# Remodeling a nanobody interface on a bacterial WGR domain-containing protein

## The starting design and how it sat

The target was a WGR domain-containing protein from bacteria, and the binder was a nanobody, a single antibody domain that reaches its target mainly through three loops, CDR1 to CDR3. Structures and outcomes alike were computed, not measured: each binding label rested on how the interface scored in a predicted structure. Residues are numbered sequentially along each chain.

Target sequence: MSPEPICLRFENVTPPHRKFYEVEVELSLFYPKRLVRRWGRIGARRPRSIRMVMSDPSELARQIGLIAQRRRQHGYQTVVEVRLPVIEASAA

Starting binder sequence: QVQLVESGGGSVQAGGSLRLSCAASGTGFRFTELGWFRQAPGKEREGVAALIVKSGTTYYADSVKGRFTVSLDNAKNTVYLQMNSLKPEDTALYYCAAVARFRVAPGLHRNRIYWGQGTQVTVSA

Predicted complex (target, then binder):
């Protein structure tokens, strides 16, 4: 089973487009995971951003998949994909 | 590589105090959260206290509020847990935990959770 993506960046630079879409999983020690989505024109000073609380791991994976599918349908290419293996908590 | 090294554990009588330290080291990242968890024999690991680095906001489990204080020496990347009025119920293996944030591209970051090896705290009646 592949580890879940932690960070994805999509870009559509087919003229006249110069736009990006980013997805990041934001972790916290005590709070639920959050899915952060950012998008706009490449180089924009204040891109749009939405943060969603994701308490269910299967819903998180589903949302990332839907976003990736929609970005590809709209002419975006994946330009950054960072996946990490699950790091087992230290038992000391 | 991110490393967390705990110290300060030991044995103490009920009502006593201990101060735990966790030195966090490594390069190419920023810590966003630092905190302490504990695990007693036969029980699940539980959150004890945490600190959000940027804001200084703290969180405490209800069972330790008023007795434990988490603090950070930002220059040394060292988080402390001052434990006062200790009770036998506080006996556990205490783990340092950190959320580290890494830059993977301009304006794009990822984060990971790291754990220390743990330090034993034993409180006798």
């Amino acid at each position: 089973m592949s580890p879940e993506p932690i960070c994805l960046r999509f870009e559509n630079v087919t003229p006249p487009h110069r736009k990006f879409y980013e997805v990041e999983v934001e972790l916290s020690l005590f709070y639920p995971k959050r899915l952060v989505r950012r998008w706009g024109r490449i180089g924009a000073r204040r891109p749009r951003s939405i943060r969603m609380v994701m308490s269910d791991p299967s819903e998180l994976a589903r949302q990332i998949g839907l976003i990736a599918q929609r970005r590809r349908q709209h002419g975006y290419q994946t330009v950054v994909e960072v996946r990490l293996p699950v790091i087992e908590a230290s038992a000391a | 590589q991110v490393q967390l090294v705990e110290s300060g554990g030991g044995s103490v009588q009920a009502g006593g105090s201990l101060r735990l330290s966790c030195a966090a080291s490594g390069t190419g990242f920023r810590f966003t959260e630092l905190g302490w968890f504990r695990q007693a024999p036969g029980k699940e690991r539980e959150g004890v206290a945490a600190l959000i680095v940027k804001s200084g906001t703290t969180y405490y489990a209800d069972s330790v509020k008023g007795r434990f204080t988490v603090s950070l020496d930002n220059a040394k990347n060292t988080v402390y847990l001052q434990m006062n009025s200790l009770k036998p119920e506080d006996t556990a293996l205490y783990y340092c935990a950190a959320v580290a944030r890494f830059r993977v591209a301009p304006g794009l970051h990822r984060n990971r959770i790291y754990w220390g090896q743990g330090t034993q705290v034993t409180v006798s009646a």

In the starting model, the binder gripped a target loop running from Leu27 to Phe30 and the strands beside it. From CDR1, binder Glu33 hydrogen-bonded to target Ser28 and to the backbone of Leu29. Ala50 and Tyr59 of CDR2 lay against Phe30, while Phe37 of the framework touched Leu29 and Phe30. CDR3 supplied the rest. Its Val99 covered Leu27, Ser28 and Leu29, its Arg101 formed a salt bridge with Glu24, and its Leu108 sat among Cys7, Arg9, Glu22 and Val80. Further along, Arg110, Asn111, Arg112 and Ile113 followed the target from Ile6 to Leu84. Each candidate below carried one change and was compared with the parent sequence, meaning the best design so far.

## CDR3 along the target strands

The first candidate carried p.Arg112Tyr, near the end of CDR3. Its binding strength was predicted to be lower than that of the parent sequence, which stayed as it was. Arg112 had rested on target Leu84. The model placed Tyr112 too uncertainly for new contacts to be read, so the contacts alone do not explain the result. Loss of the arginine's positive charge may have mattered.

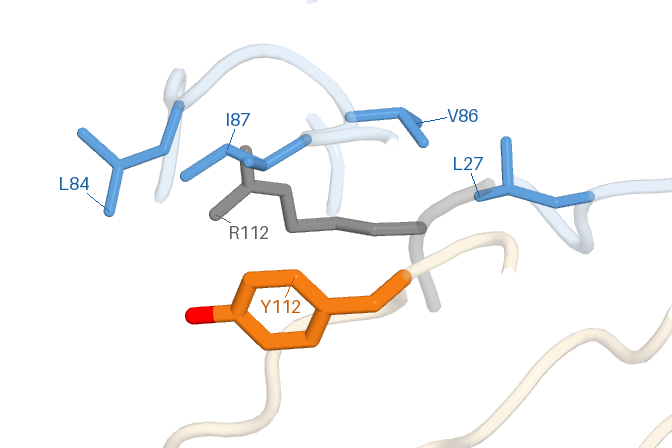
Close-up of p.Arg112Tyr with target residues Leu27, Leu84, Val86 and Ile87; the old side chain is gray, the new one orange and the target's residues blue. In every panel, a dashed line is a polar contact in that particular model; the text counts only contacts that most of the models share.

The next candidate was p.Arg101Tyr, in the first half of CDR3, and its predicted affinity was decreased relative to the parent sequence, which was kept. Arg101 had paired with the acidic Glu24 of the target, although it also lay close to Arg38, another positive charge. Tyrosine has no charge to offer Glu24, which probably contributed to the loss. The variant's own pose was not reliable enough to show what replaced the salt bridge.

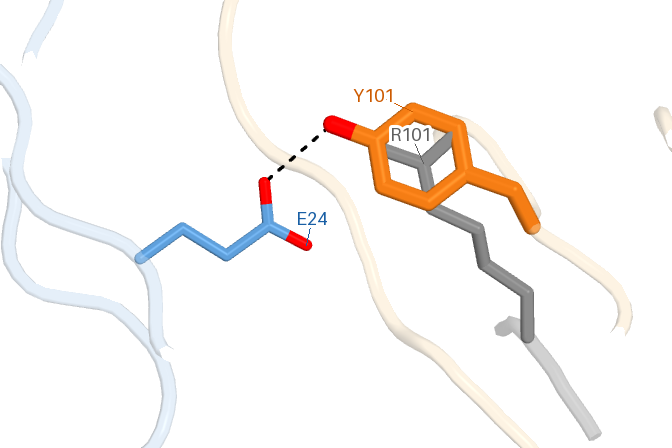
Close-up of p.Arg101Tyr with target residue Glu24.

The binder bearing p.Leu108Tyr was predicted to stick to the target worse than the parent sequence, so the change was not carried forward. Leu108, in the middle of CDR3, had nestled against Cys7, Arg9, Glu22 and Val80 of the target strands. Tyrosine is bulkier and carries a polar hydroxyl, and it may have fitted this site poorly. Its position could not be modelled with confidence.

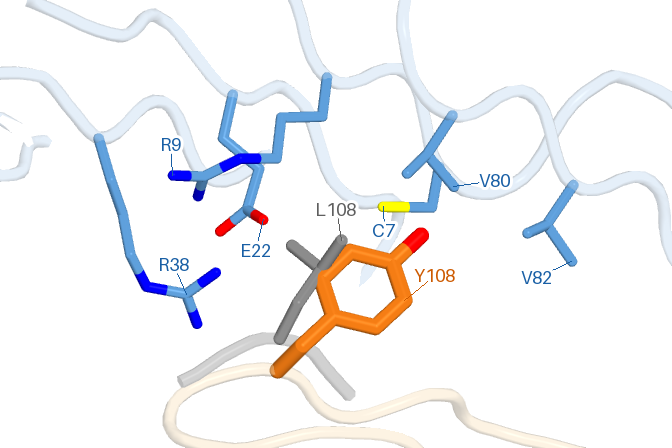
Close-up of p.Leu108Tyr with target residues Cys7, Arg9, Glu22, Arg38, Val80 and Val82.

## The Leu27 to Leu29 loop

The p.Leu34Val candidate, changed in CDR1, was expected to bind the target about as well as the parent sequence, and the parent was retained. Leu34 had made only marginal contact with target Leu29, and Val34 did the same. Exchanging one aliphatic side chain for a slightly smaller one at the rim of the contact would be expected to matter little.

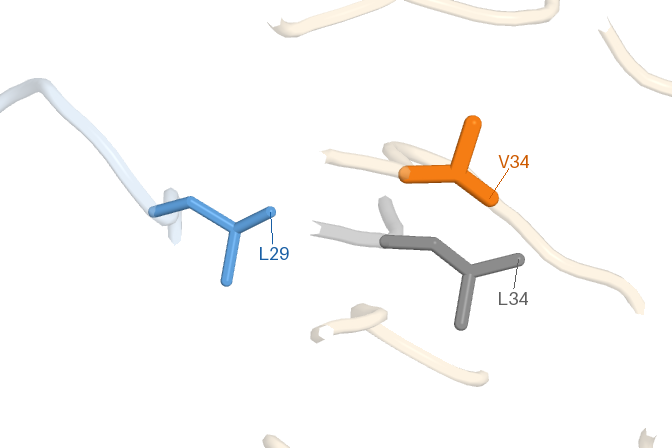
Close-up of p.Leu34Val with target residue Leu29.

The p.Ile113Tyr candidate, changed at the end of CDR3, was a keeper: it was predicted to bind the target far better than the parent sequence, and it became the new parent. Ile113 had touched only Leu27. Tyr113 covered both Leu27 and Leu29 and its side chain hydrogen-bonded to the backbone of Ser28. Ala50 also gained contact with Leu29, while Asn111 gave up its packing against Glu26 and its hydrogen bond to the Leu27 backbone. The likely reason is that tyrosine pairs a broad aromatic face, suited to leucines, with a hydroxyl able to hydrogen-bond.

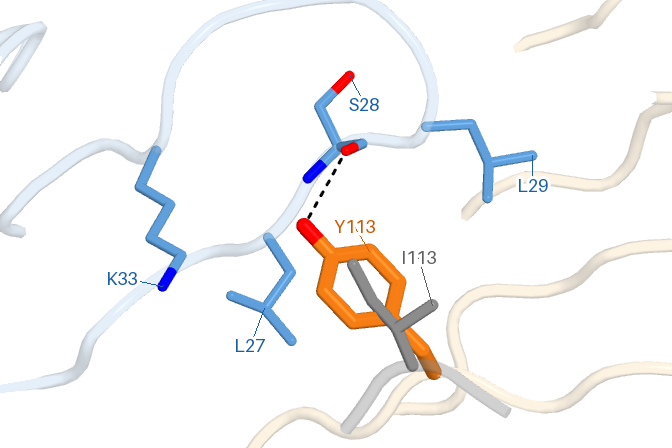
Close-up of p.Ile113Tyr with target residues Leu27, Ser28, Leu29 and Lys33.

## The helix, the strand pocket and the loop again

The change p.Arg112Tyr was then made on the parent carrying Tyr113. Binding strength for this candidate was predicted to be far lower than for the parent sequence, which stood. In this background Arg112 formed a salt bridge with Glu88 on the target's helix. Tyrosine cannot replace that charge pairing, a plausible reason for the larger drop, though the variant's side chain was again not placed with confidence.

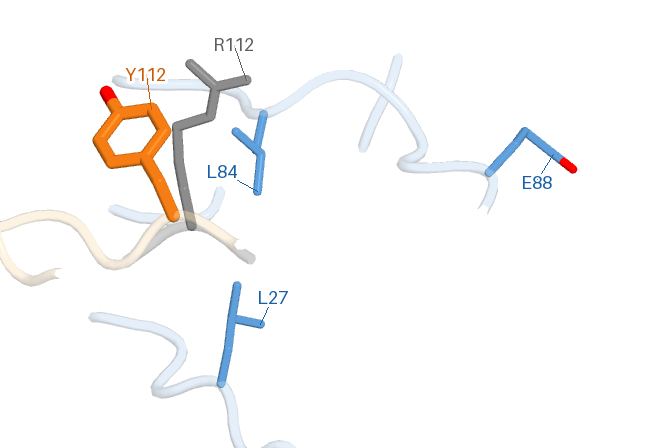
Close-up of p.Arg112Tyr in the Tyr113 background with target residues Leu27, Leu84 and Glu88.

For the candidate with p.Leu108Ile, predicted affinity was greatly decreased relative to the parent sequence, and the change was dropped. Leu108 was by then packed against Cys7, Leu8, Glu22 and Val80. Isoleucine is just as greasy and has the same number of atoms, so hydrophobicity does not account for the result. Its different branching may have suited the pocket less well, but the uncertain model left this open.

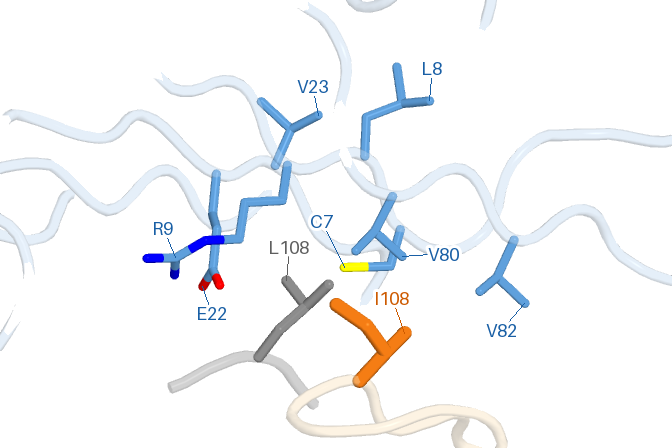
Close-up of p.Leu108Ile with target residues Cys7, Leu8, Arg9, Glu22, Val23, Val80 and Val82.

The binder bearing p.Glu33Trp was predicted to stick to the target far worse than the parent sequence, which was unchanged. Glu33 in CDR1 had hydrogen-bonded to Ser28 and to the backbone of Leu29, while also packing against both residues. Tryptophan is large and lacks the carboxylate, so it probably could not reproduce those bonds. No trustworthy placement of Trp33 emerged.

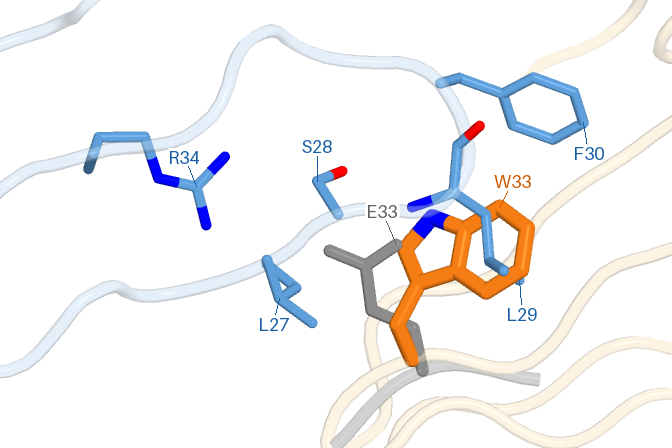
Close-up of p.Glu33Trp, laid onto the earlier design's pose, with target residues Leu27, Ser28, Leu29, Phe30 and Arg34.

The p.Tyr113Gln candidate should, by the prediction, bind the target far less tightly than the parent sequence, so Tyr113 remained. That tyrosine had spanned Leu27 and Leu29 and bonded to the Ser28 backbone. Glutamine is polar and has no aromatic ring, which probably left the two leucines poorly covered. The model was too unsure of Gln113 to show whether any hydrogen bond survived.

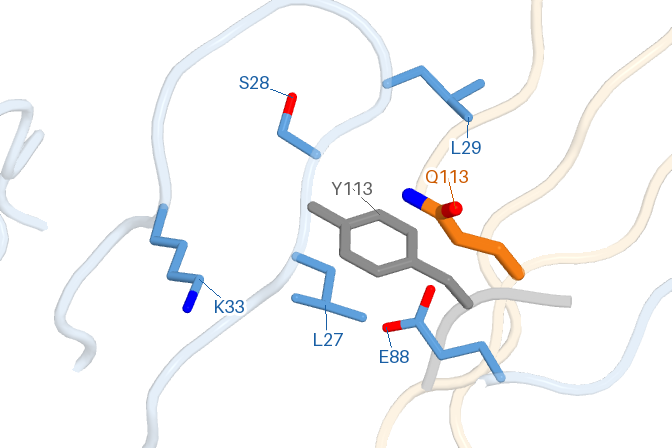
Close-up of p.Tyr113Gln with target residues Leu27, Ser28, Leu29, Lys33 and Glu88.

The p.Glu33Tyr candidate was a drop: it was predicted to bind the target far worse than the parent sequence. The contacts at stake were the same hydrogen bonds to Ser28 and the Leu29 backbone. Tyrosine has a hydroxyl but, like tryptophan, no carboxylate, and losing that group is a reason that fits both candidates. Here too the new side chain had no dependable position.

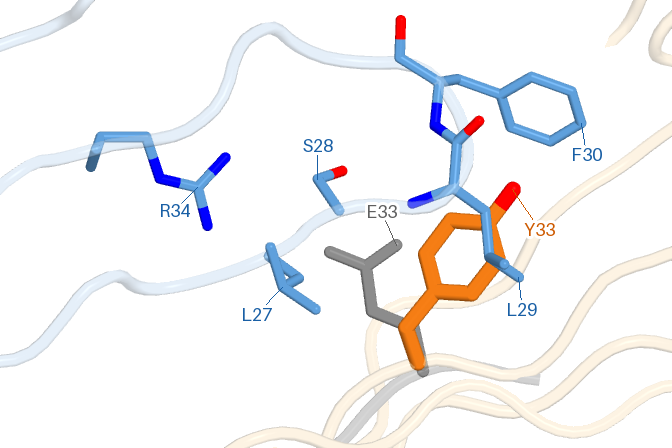
Close-up of p.Glu33Tyr, laid onto the earlier design's pose, with target residues Leu27, Ser28, Leu29, Phe30 and Arg34.

## CDR3 between Ile6 and Glu24

Binding strength for the p.Arg110Ala candidate was predicted to be higher than for the parent sequence, and Ala110 was carried forward. In the parent, Arg110 of CDR3 had packed against target Ile6 without a charged partner. Ala110 kept that contact. A small nonpolar side chain probably suits Ile6 better than a long, charged one with nothing to pair with.

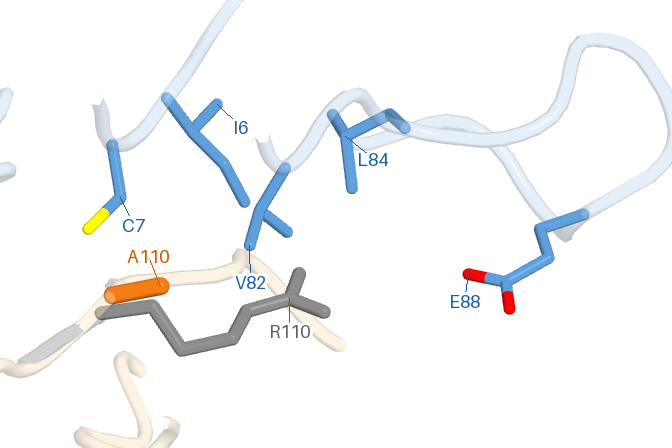
Close-up of p.Arg110Ala with target residues Ile6, Cys7, Val82, Leu84 and Glu88.

For the candidate with p.Asn111Lys, predicted affinity was greatly decreased relative to the parent sequence, which was kept. Asn111 had hydrogen-bonded to Glu24 and to the backbone of Val25 while packing on Leu27. Lys111 retained only the Leu27 contact, and the nearby salt bridge between Arg101 and Glu24 disappeared, along with the close approach of Arg101 to Arg38. Despite the acidic neighbors, lysine formed no salt bridge, so its charge appears to have gone unrewarded.

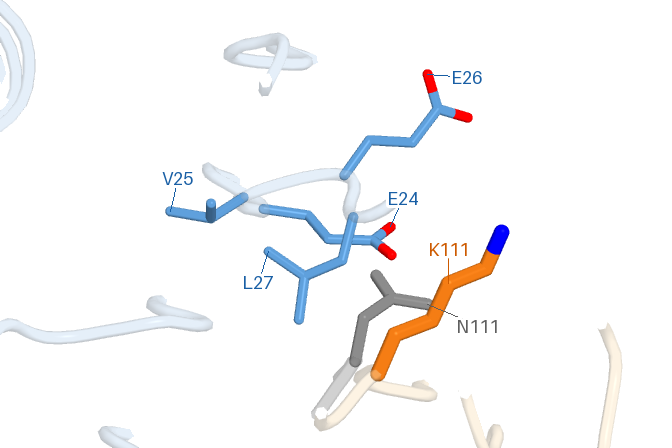
Close-up of p.Asn111Lys with target residues Glu24, Val25, Glu26 and Leu27.

The change p.Arg101Tyr was made again, now on the parent with Ala110 and Tyr113. The binder bearing it was predicted to stick to the target worse than the parent sequence, and Arg101 stayed. This time the model was readable: Tyr101 only grazed Glu24, where the arginine had held a salt bridge. Asn111 gained a hydrogen bond to the Leu27 backbone, but that evidently did not compensate. The lost charge pairing remained the simplest explanation.

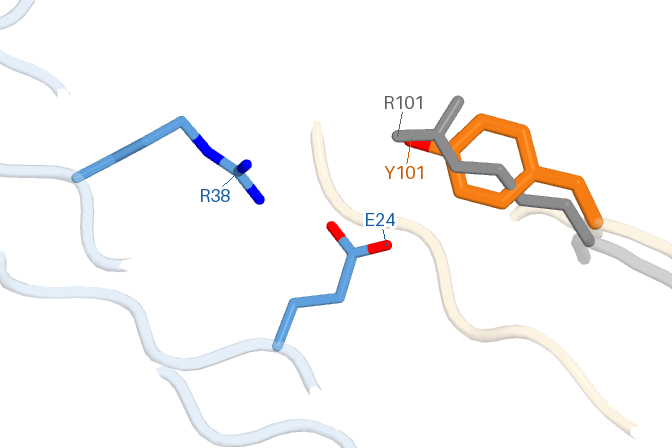
Close-up of p.Arg101Tyr in the later background with target residues Glu24 and Arg38.

## From Phe30 to the acidic strand

The p.Tyr59Phe candidate, changed in CDR2, was expected to bind the target about as well as the parent sequence, which was retained. Tyr59 had packed against Phe30 and Tyr31 of the target, and Phe59 touched the same pair. The two side chains differ only by a hydroxyl, so the aromatic ring probably supplied most of what this position offered.

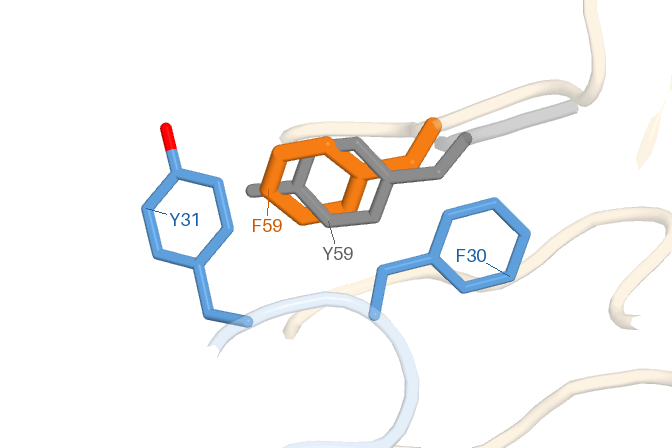
Close-up of p.Tyr59Phe with target residues Phe30 and Tyr31.

The p.Asn111Tyr candidate was a keeper, predicted to bind the target better than the parent sequence, and it became the new parent. Tyr111 gave up the asparagine's hydrogen bonds to Glu24 and the Val25 backbone, but it packed on both Glu26 and Leu27. The Arg101 salt bridge with Glu24 was lost here as well, so that loss alone cannot explain the failure of lysine. Elsewhere, Val104 reached Cys7, Leu108 reached Glu24, and the backbone of Gly107 hydrogen-bonded to Arg38. An uncharged aromatic surface probably suited this site, helped by the rearranged loop.

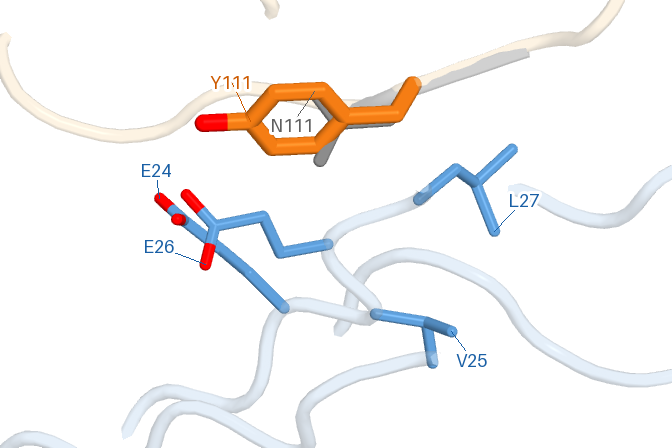
Close-up of p.Asn111Tyr with target residues Glu24, Val25, Glu26 and Leu27.

Binding strength for the p.Tyr111Arg candidate was predicted to be far lower than for the parent sequence, so Tyr111 stayed. Arg111 still packed on Glu26 and Leu27 and even formed salt bridges with Glu24 and Glu26. Tyr113 also picked up Ala89. Against this, the backbone hydrogen bonds from Gly107 to Arg38 and from His109 to Glu24 were lost, as was the Leu108 contact with Glu24. The new charge pairs apparently did not repay the disturbance to the neighboring loop.

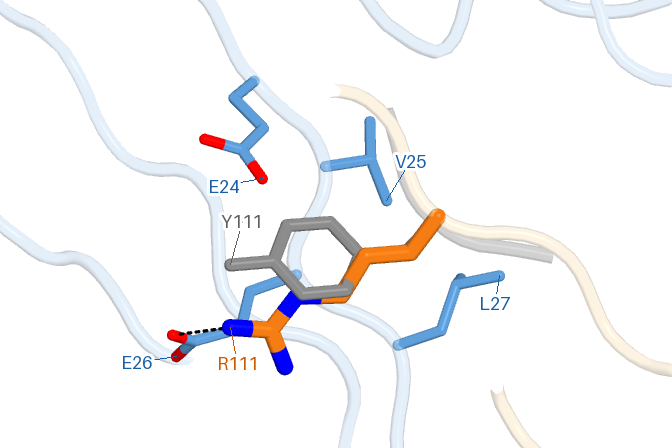
Close-up of p.Tyr111Arg with target residues Glu24, Val25, Glu26 and Leu27.

## The helix edge and the floor beneath Leu29

For the candidate with p.Tyr114Phe, at the end of CDR3, predicted affinity was matched to that of the parent sequence, which was left unchanged. Tyr114 had made only slight contact with Glu88 on the helix, and Phe114 made no lasting contact with the target. Removing a hydroxyl that was doing little at the interface would be expected to cost little.

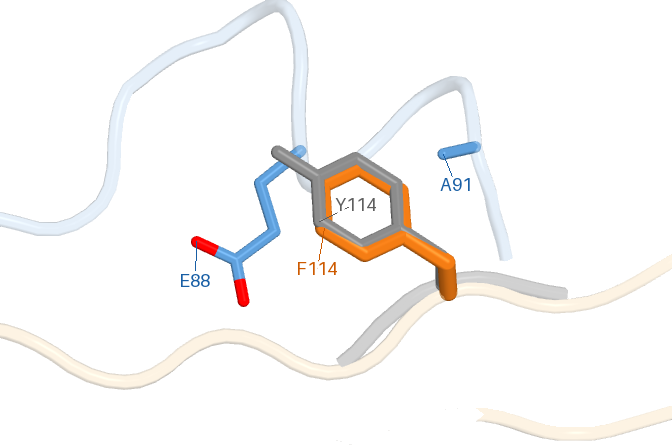
Close-up of p.Tyr114Phe with target residues Glu88 and Ala91.

The binder bearing p.Gly35Asn was predicted to stick to the target worse than the parent sequence, and Gly35 was kept. This CDR1 glycine had barely met Leu29, whereas Asn35 packed directly on it. Tyr111 gained Val25 and Trp115 gained Leu29, but Ala50 and Ala97 both lost Leu29, and Tyr59 lost Tyr31. The added bulk probably displaced neighbors that had been well placed.

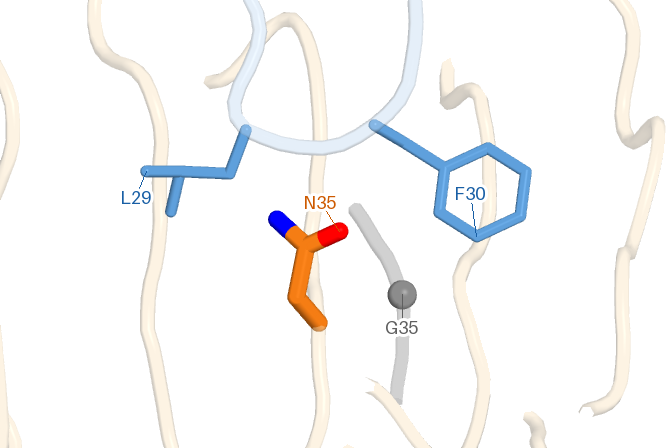
Close-up of p.Gly35Asn with target residues Leu29 and Phe30.

The p.Gly35Glu candidate should, by the prediction, bind the target far less tightly than the parent sequence, which again stood. Glutamate is larger than asparagine and charged, and both traits would be awkward beside Leu29. Its modelled position was too uncertain to show which contacts gave way.

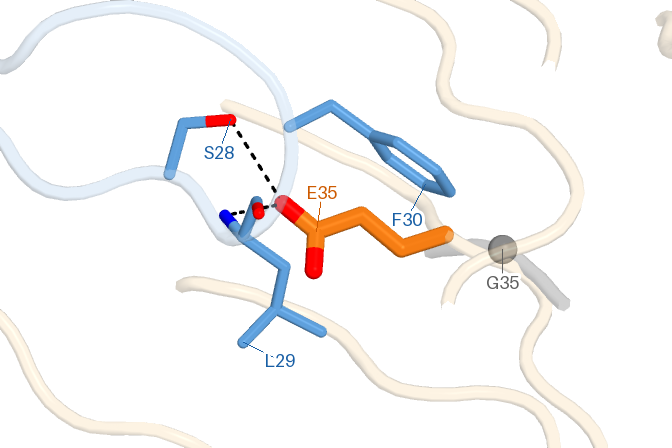
Close-up of p.Gly35Glu with target residues Ser28, Leu29 and Phe30.

## The best design overall

The best design carried p.Ile113Tyr, p.Arg110Ala and p.Asn111Tyr together, and was predicted to bind far better than the starting design.

Final binder sequence: QVQLVESGGGSVQAGGSLRLSCAASGTGFRFTELGWFRQAPGKEREGVAALIVKSGTTYYADSVKGRFTVSLDNAKNTVYLQMNSLKPEDTALYYCAAVARFRVAPGLHAYRYYWGQGTQVTVSA

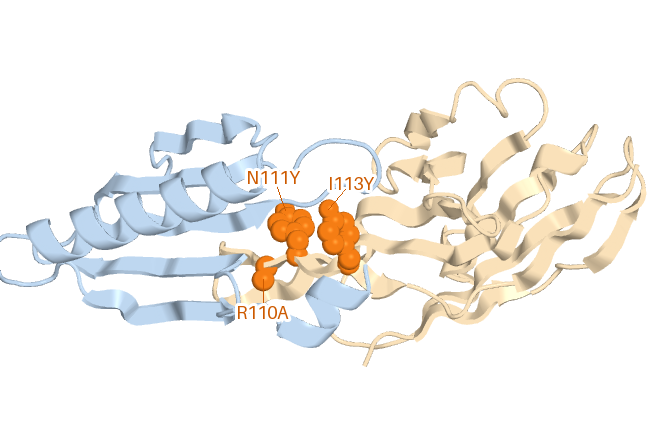
The whole final complex, with the target in pale blue, the binder in pale orange and the side chains that differ from the start as orange spheres.

## What this target wants from a binder

The predictions favored a binder that closes around the target's Leu27 to Phe30 loop. Position 113 did best with tyrosine, which covered Leu27 and Leu29 and bonded to the Ser28 backbone; isoleucine and glutamine both ranked lower. Position 33 favored glutamate for its hydrogen bonds to Ser28 and the Leu29 backbone, and large aromatics there were costly. Position 35 favored glycine, since larger polar side chains fared worse. At position 59, an aromatic ring against Phe30 appeared to be enough, with or without the hydroxyl.

Along the strands, position 108 favored leucine over both tyrosine and isoleucine, which suggests a pocket particular about shape. Position 110 favored a small nonpolar residue beside Ile6 over an unpaired arginine. Position 111 favored tyrosine over asparagine, and both over lysine; arginine fell far below tyrosine even with salt bridges to Glu24 and Glu26. Acidic residues on the target were therefore not a standing invitation to add positive charge.

Existing charges still deserved care. Arginine at position 112, which came to pair with Glu88, outranked tyrosine in both backgrounds tested. Arginine at 101 did so too, but its salt bridge with Glu24 was absent once Tyr111 was in place, so its value in the final design remains open. Positions 34 and 114 tolerated conservative changes and seemed to offer little leverage. These are patterns in predictions, and only experiments could show whether any of these designs binds.